Designing a nanobody against an S4-like RNA binding protein

This site posed a problem of mixed chemistry. The target, an S4-like RNA binding protein from Mycoplasmatota, presented an N-terminal strand and the end of a helix, where greasy side chains lay among glutamates, lysines and exposed backbone. A binder had to cover the nonpolar parts without leaving the polar groups short of partners. All structures and outcomes here came from computational prediction, and real binding may differ.

Target: MELPIKTESIKISQVLKMCNIVETGGQSKMFLENNVVTINGKRTISKSSKARPGDFIWINDKEVIEIVEVY

Starting nanobody: EVQLVESGGGVVQPGGSLRLSCVASRIISNIKTMAWYRQTPGNQRDWLATIYANNNTLYADSVKGRFTVSRDNAKNTVYLQMNSLRPEDTALYYCRDLWRKYWGQGTLVTVSS

Computed backbone of the complex, before any changes:
Amino acid sequence: MELPIKTESIKISQVLKMCNIVETGGQSKMFLENNVVTINGKRTISKSSKARPGDFIWINDKEVIEIVEVY
Amino acid sequence: EVQLVESGGGVVQPGGSLRLSCVASRIISNIKTMAWYRQTPGNQRDWLATIYANNNTLYADSVKGRFTVSRDNAKNTVYLQMNSLRPEDTALYYCRDLWRKYWGQGTLVTVSS
């Protein structure tokens, strides 16, 4: 799945909300604790970790989110 | 398989309005993140607007304030309301399913006096 952003970066909690995986920041924290989420292969458990255009976010080694730049 | 069908294109005078529709049919029972693009001859497809799965929206600066993206999940349809149209908005308009990376066939918008 592609996720377009116009900013330099996006917090993983915002990625999860924009994809409608979670609705709240508390749900983001729980999701990251209970699921294997990586940003470019690094396991992420902090909801404030950032992804940038060109980064891949993997969820449980099954779903992939590609952060893409738009203008 | 998924099919995206755009409609609502046509010929309109400058300053006019059009509403484009994009219907997702067949296999997709619900739409997620969707986007609109346009293309002029000899150029790449330009991104215009995105509607995210959570209904947040993002617009290219060239169309912000003039174009509005929306959706009706019950109809698996995404809309592009285009106001204050200009001759430079003349293009083939595409919708795209960003989850599965599908493109529609396009609908032509011509803005001329």

Numbering runs sequentially along each chain, with no antibody scheme. Every substitution was made in the nanobody, and each mutant was compared with the reference, meaning the best design up to that point.

1. N54->I was predicted to be strongly harmful. In CDR2, N54 had rested against target K17 and M18 and hydrogen-bonded to the backbone of both, using its own backbone for M18. With isoleucine, the model found no reliable binding position. A branched hydrocarbon probably suited this polar helix end poorly, and may also have strained the binder's loop.

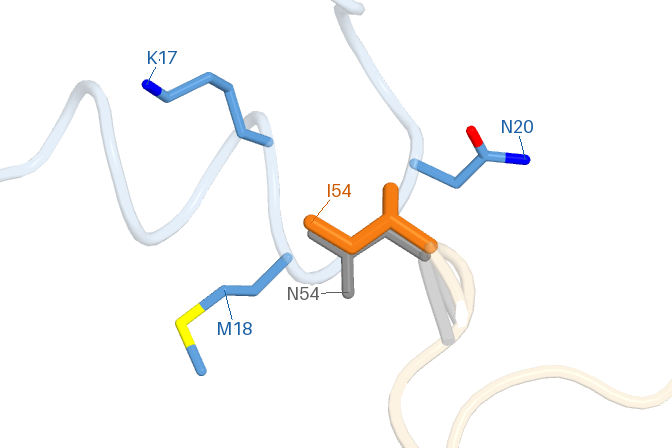
N54->I beside target K17, M18 and N20, with the old side chain gray, the new one orange and target residues blue. Throughout, dashed lines are the polar contacts of just the one model drawn; only those that persist from model to model count as bonds in the text.

2. L58->Y was predicted to be very harmful. L58, also in CDR2, had lain against target I5 and K6, where leucine could cover nonpolar carbon, including the stem of the lysine. The mutant's placement was uncertain, perhaps because a long, rigid ring did not fit that space.

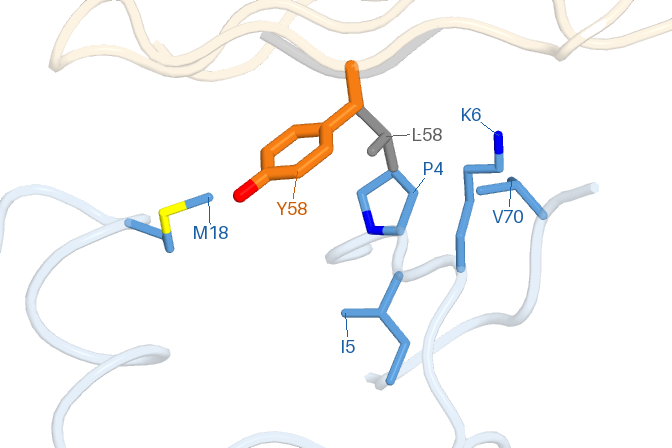
L58->Y overlaid on the earlier design's pose, with target P4, I5, K6, M18 and V70.

3. A53->S, a small change in CDR2, was predicted to do great harm. Alanine had touched target C19 while its backbone hydrogen-bonded to that of M18. Serine left no dependable model of the complex. Its hydroxyl may have been costly to bury in a spot suited to a methyl group.

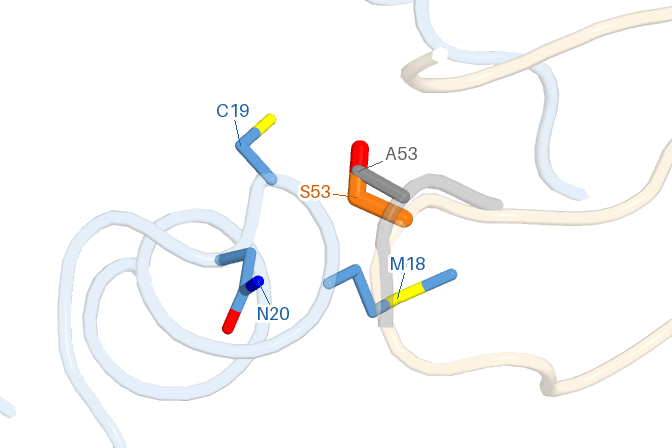
A53->S near target M18, C19 and N20.

4. L98->A in CDR3 was predicted to be harmful. Leucine had covered target P4 and formed a main-chain hydrogen bond with E2. Alanine could in principle make the same bond, yet the mutant could not be placed with confidence, suggesting that the side chain's reach toward the proline mattered.

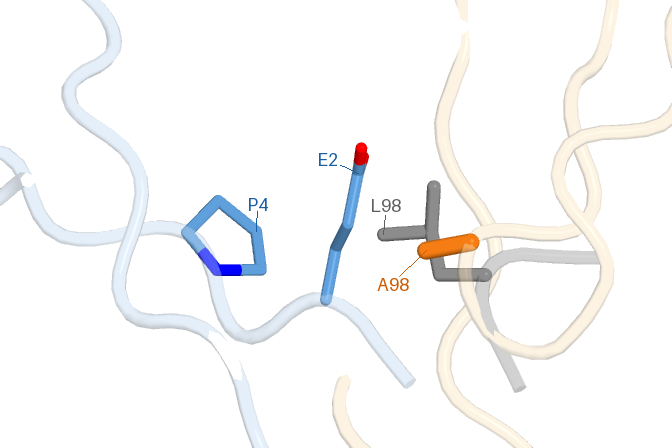
L98->A next to target E2 and P4.

5. N56->D was predicted to be helpful. This CDR2 asparagine had leaned on target M18, whereas aspartate only grazed Q14 and M18, so the contacts did not explain the gain. A polar residue of nearly the same shape may simply have been comfortable at this edge. The mutant became the reference.

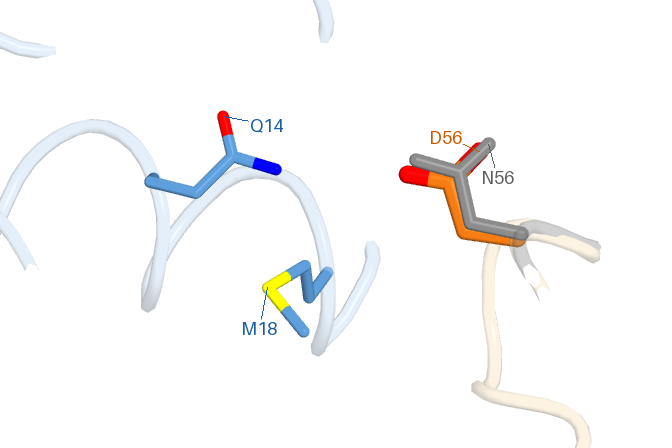
N56->D with target Q14 and M18.

6. For R96->N, the prediction was strongly harmful. Arginine in CDR3 had formed a salt bridge with target E2, and its replacement gave no trustworthy complex. Shorter and uncharged, asparagine presumably could neither reach the glutamate as well nor balance its charge.

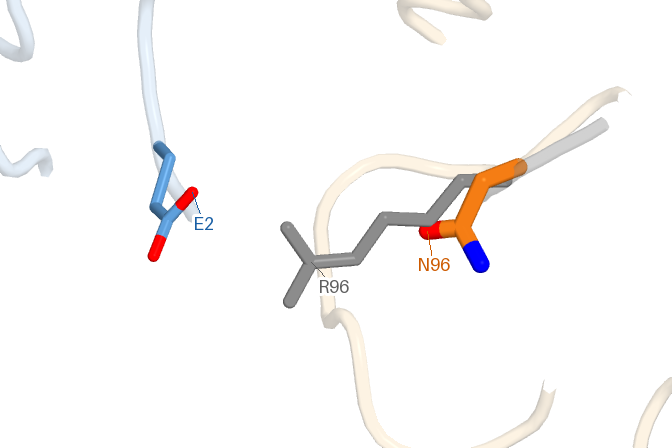
R96->N and target E2.

7. Y52->M was predicted to be highly harmful. This CDR2 tyrosine had linked the target's strand and helix, contacting L3, P4 and M18 and hydrogen-bonding to the P4 backbone. The methionine mutant had no well-defined binding mode. It kept a hydrophobic side chain but gave up both the flat ring and the hydroxyl, and either loss could have mattered.

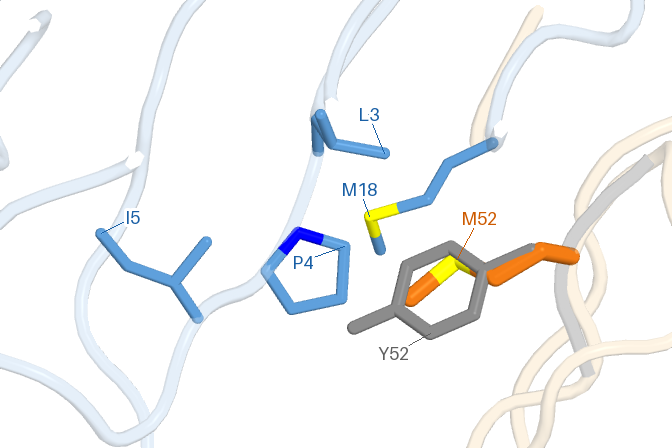
Y52->M among target L3, P4, I5 and M18.

8. Y52->L was also predicted to be very harmful. Where tyrosine had spanned target L3, P4 and M18, leucine offered a shorter side chain with no hydrogen-bonding group, and no convincing complex emerged. Hydrophobicity alone appeared insufficient here.

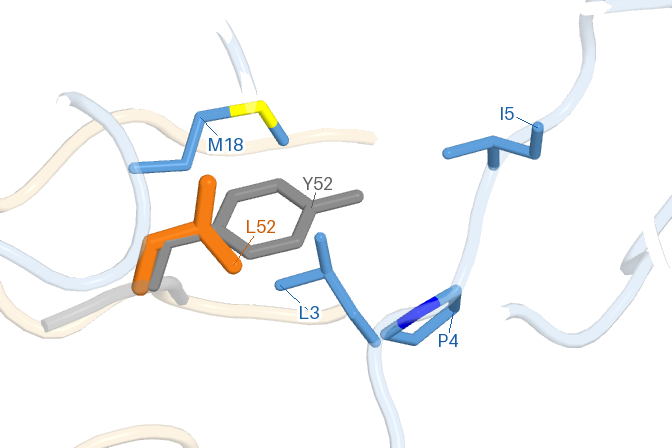
Y52->L superimposed on the earlier design's pose, with target L3, P4, I5 and M18.

9. L58->Y, now on the reference carrying D56, was again predicted to be strongly harmful. Leucine's fit against target I5 and K6 gave way to an uncertain placement. The nearby aspartate evidently did nothing to accommodate the ring.

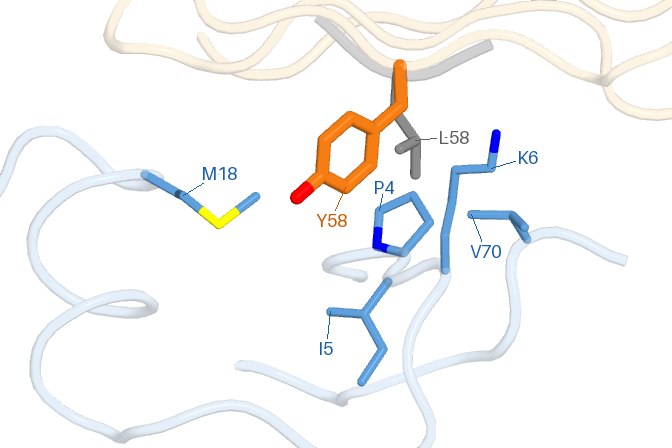
L58->Y near target P4, I5, K6, M18 and V70.

10. L98->V was predicted to be severely harmful. As with alanine, the model could not settle on a complex to replace the one in which leucine met target E2 and P4. Both replacements were shorter, which pointed to a need for reach. Size alone did not explain valine's larger penalty, though branching next to the backbone may have added strain.

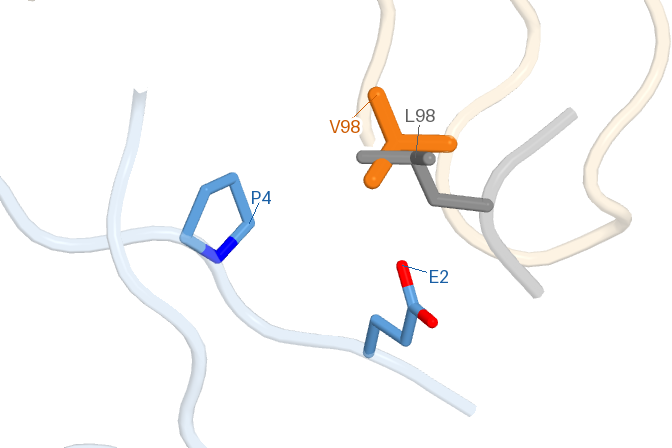
L98->V beside target E2 and P4.

11. N54->G was predicted to be very harmful. In this reference, asparagine touched target N20 as well as K17 and M18, and retained its hydrogen bonds to the K17 and M18 backbone. Glycine left the binding position unresolved. Since both removing the side chain and making it greasy fared badly, the amide itself seemed important.

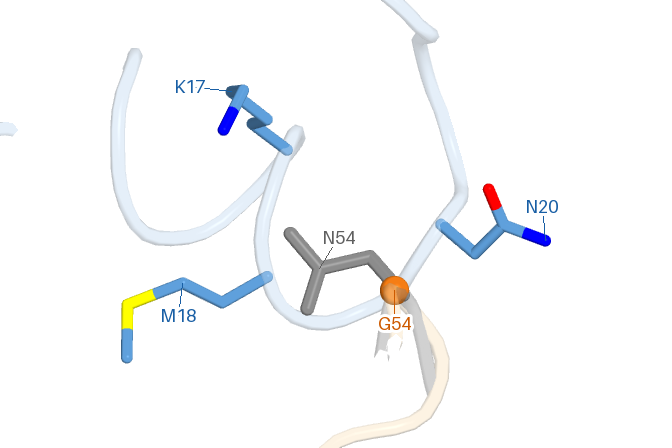
N54->G with target K17, M18 and N20.

12. A53->G was predicted to be harmful. Glycine preserved the backbone hydrogen bond with target M18 but lost alanine's contact with C19. Taken with the larger penalty for serine, this suggested a small nonpolar space that was less costly to leave empty than to fill with a hydroxyl.

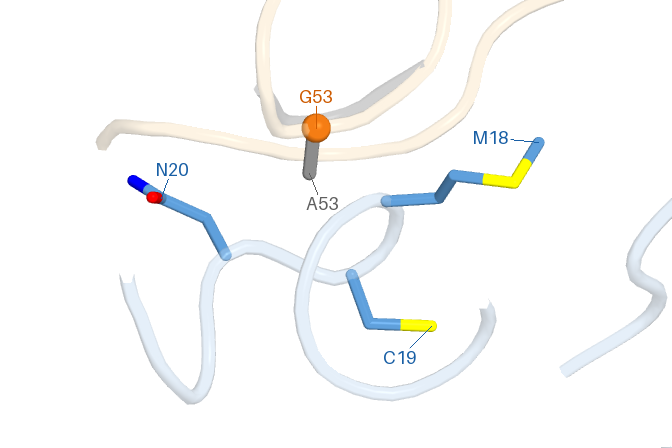
A53->G beside target M18, C19 and N20.

13. W99->Y in CDR3 was predicted to be helpful. Tryptophan had lain against target M1. Tyrosine kept that contact, also touched E63 and hydrogen-bonded to it. The likely advantage was that a phenol could serve both neighbors, offering a ring to the methionine and a hydroxyl to the glutamate. This mutant, still carrying D56, took over as the reference.

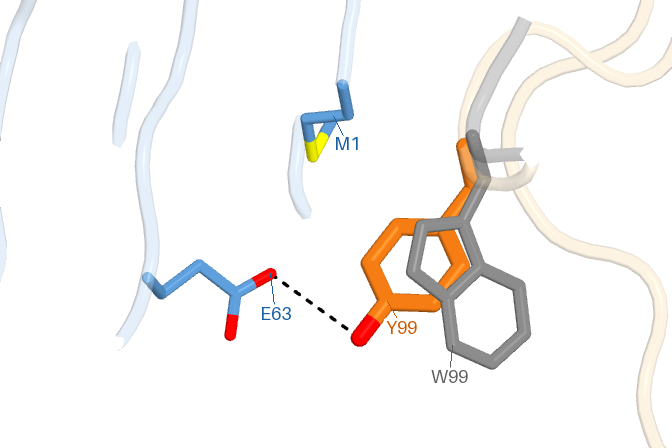
W99->Y with target M1 and E63.

14. Y52->W was predicted to be strongly harmful. Tyrosine's contacts with target L3, P4 and M18 had no reliable counterpart in the mutant. Tryptophan was aromatic and could donate a hydrogen bond, but it was wider and held its donor elsewhere. All the replacements at this position were consistent with a need for tyrosine's particular shape and its bond to the P4 backbone.

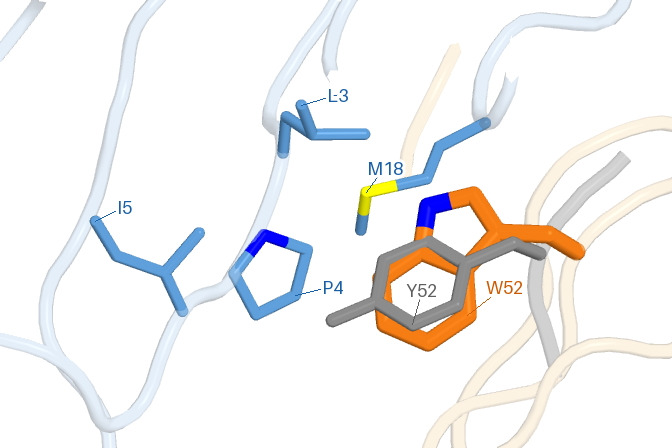
Y52->W laid over the earlier design's pose, with target L3, P4, I5 and M18.

15. With L58->P, the predicted effect was very harmful. The model no longer located the binder confidently once leucine was gone from beside target I5 and K6. Proline has less reach and constrains the backbone, so it may also have disturbed the binder's adjacent Y59, whose main chain bonded to K6.

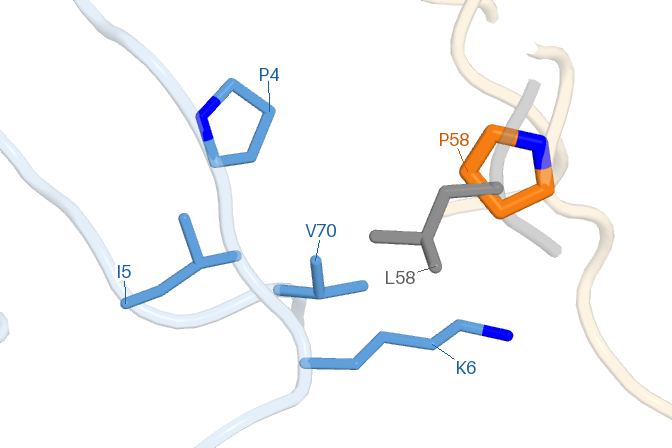
L58->P near target P4, I5, K6 and V70.

16. L58->Y, on the reference containing D56 and Y99, was predicted to be highly harmful once more. Leucine had still contacted target I5 and K6, and tyrosine again produced no credible complex. The same result across these backgrounds, together with proline's, argued for a local requirement for leucine's size and shape.

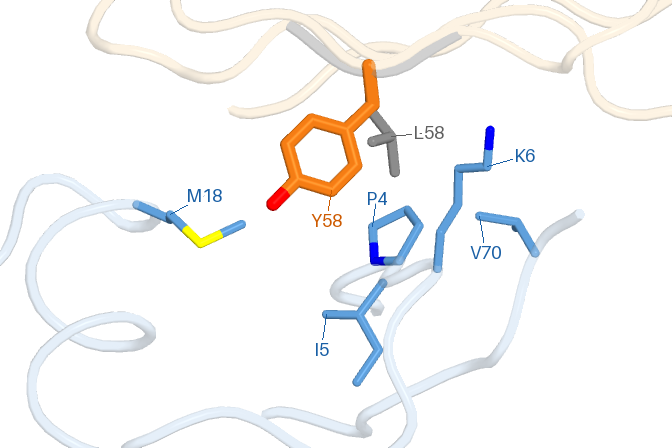
L58->Y placed on the earlier design's pose, with target P4, I5, K6, M18 and V70.

17. T33->I in CDR1 was predicted to be helpful. Threonine had only brushed target M1 and M18, while isoleucine settled against M1 and L3. Both residues branch next to the backbone, so the substitution plausibly preserved the local geometry while presenting more hydrocarbon to a greasy patch. I33 joined D56 and Y99 in the new reference.

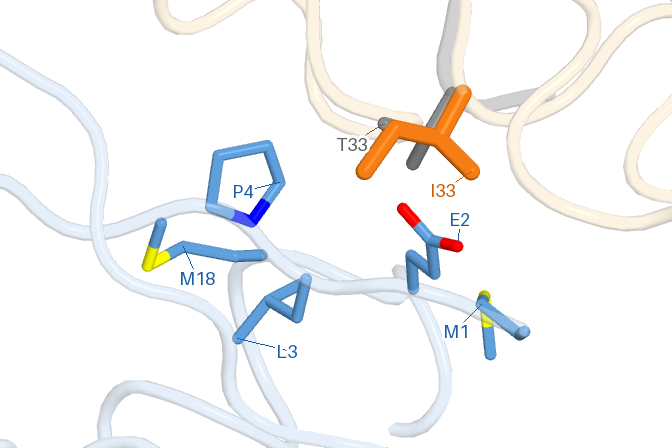
T33->I among target M1, E2, L3, P4 and M18.

18. Y59->F was predicted to be harmless, with essentially no change. This CDR2 residue hydrogen-bonded to target K6 through its backbone, and phenylalanine did the same. The hydroxyl therefore seemed dispensable, in keeping with a contact made by the main chain. With nothing gained, the reference kept Y59.

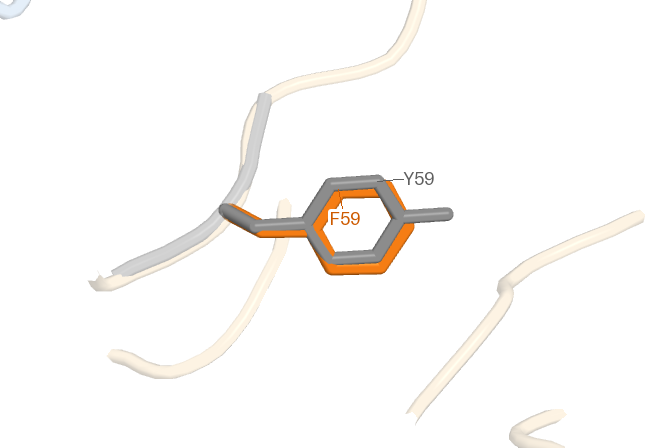
Y59->F, with no target residue close enough to be drawn.

19. D56->I was predicted to be strongly harmful. Aspartate's light touch on target Q14 and M18 was replaced by no consistent contact, and the binder's L58 also lost its contact with target I5. Isoleucine may have reshaped CDR2, which would fit the better results with the small, polar asparagine and aspartate. The substitution was not kept.

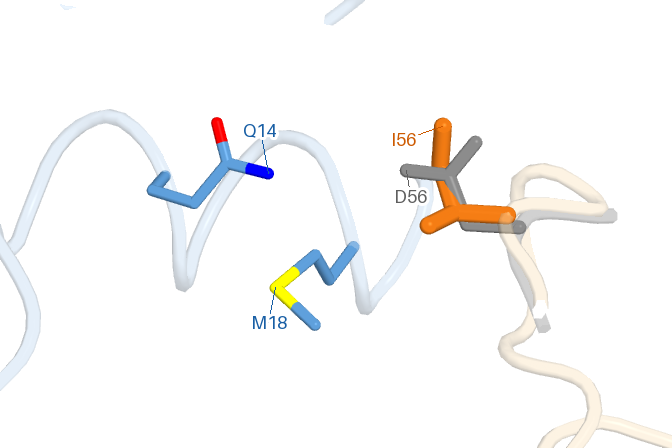
D56->I near target Q14 and M18.

The best design overall was T33->I + N56->D + W99->Y. It was predicted to be far better than the starting nanobody, and its interface was modelled with confidence.

Final nanobody: EVQLVESGGGVVQPGGSLRLSCVASRIISNIKIMAWYRQTPGNQRDWLATIYANNDTLYADSVKGRFTVSRDNAKNTVYLQMNSLRPEDTALYYCRDLYRKYWGQGTLVTVSS

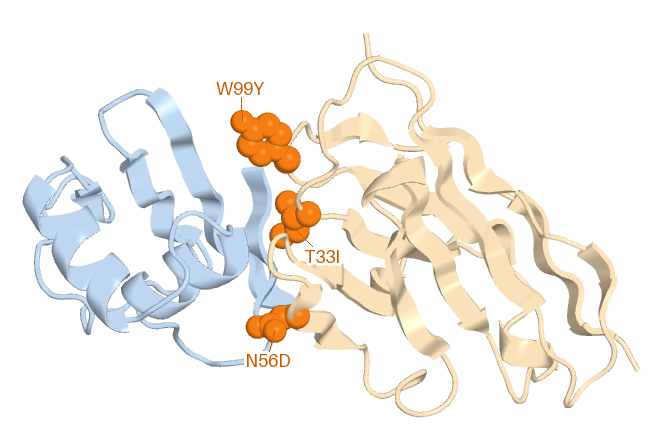
The final complex, with the target pale blue, the binder pale orange and the side chains that differ from the start as orange spheres.

The predictions favored a closely fitted CDR2 across the target's strand and helix end. That meant tyrosine at binder position 52 for target L3, M18 and the P4 backbone, alanine at 53 for C19, asparagine at 54 for the K17 and M18 backbone region, and leucine at 58 for I5 and K6. Position 56 did best with aspartate despite little direct contact, while 59 accepted either tyrosine or phenylalanine.

Around the target's N terminus, the models favored hydrophobic cover from binder I33 over M1 and L3 and from L98 over P4, along with the positive charge of R96 at E2 and the hydroxyl of Y99 at E63. The binder's W47 against target K6, V70 and Y71, its T50 against P4, and its salt bridges from D61 to K6 and K101 to E66 also persisted, although none was tested by substitution.

The changes to avoid, as far as these predictions went, were replacing Y52 or N54, adding a hydroxyl or removing the methyl at 53, putting a greasy branched residue at 56 or tyrosine or proline at 58, neutralizing 96 and shortening 98. The predicted gains came at lightly engaged positions, with the closely fitted core left intact.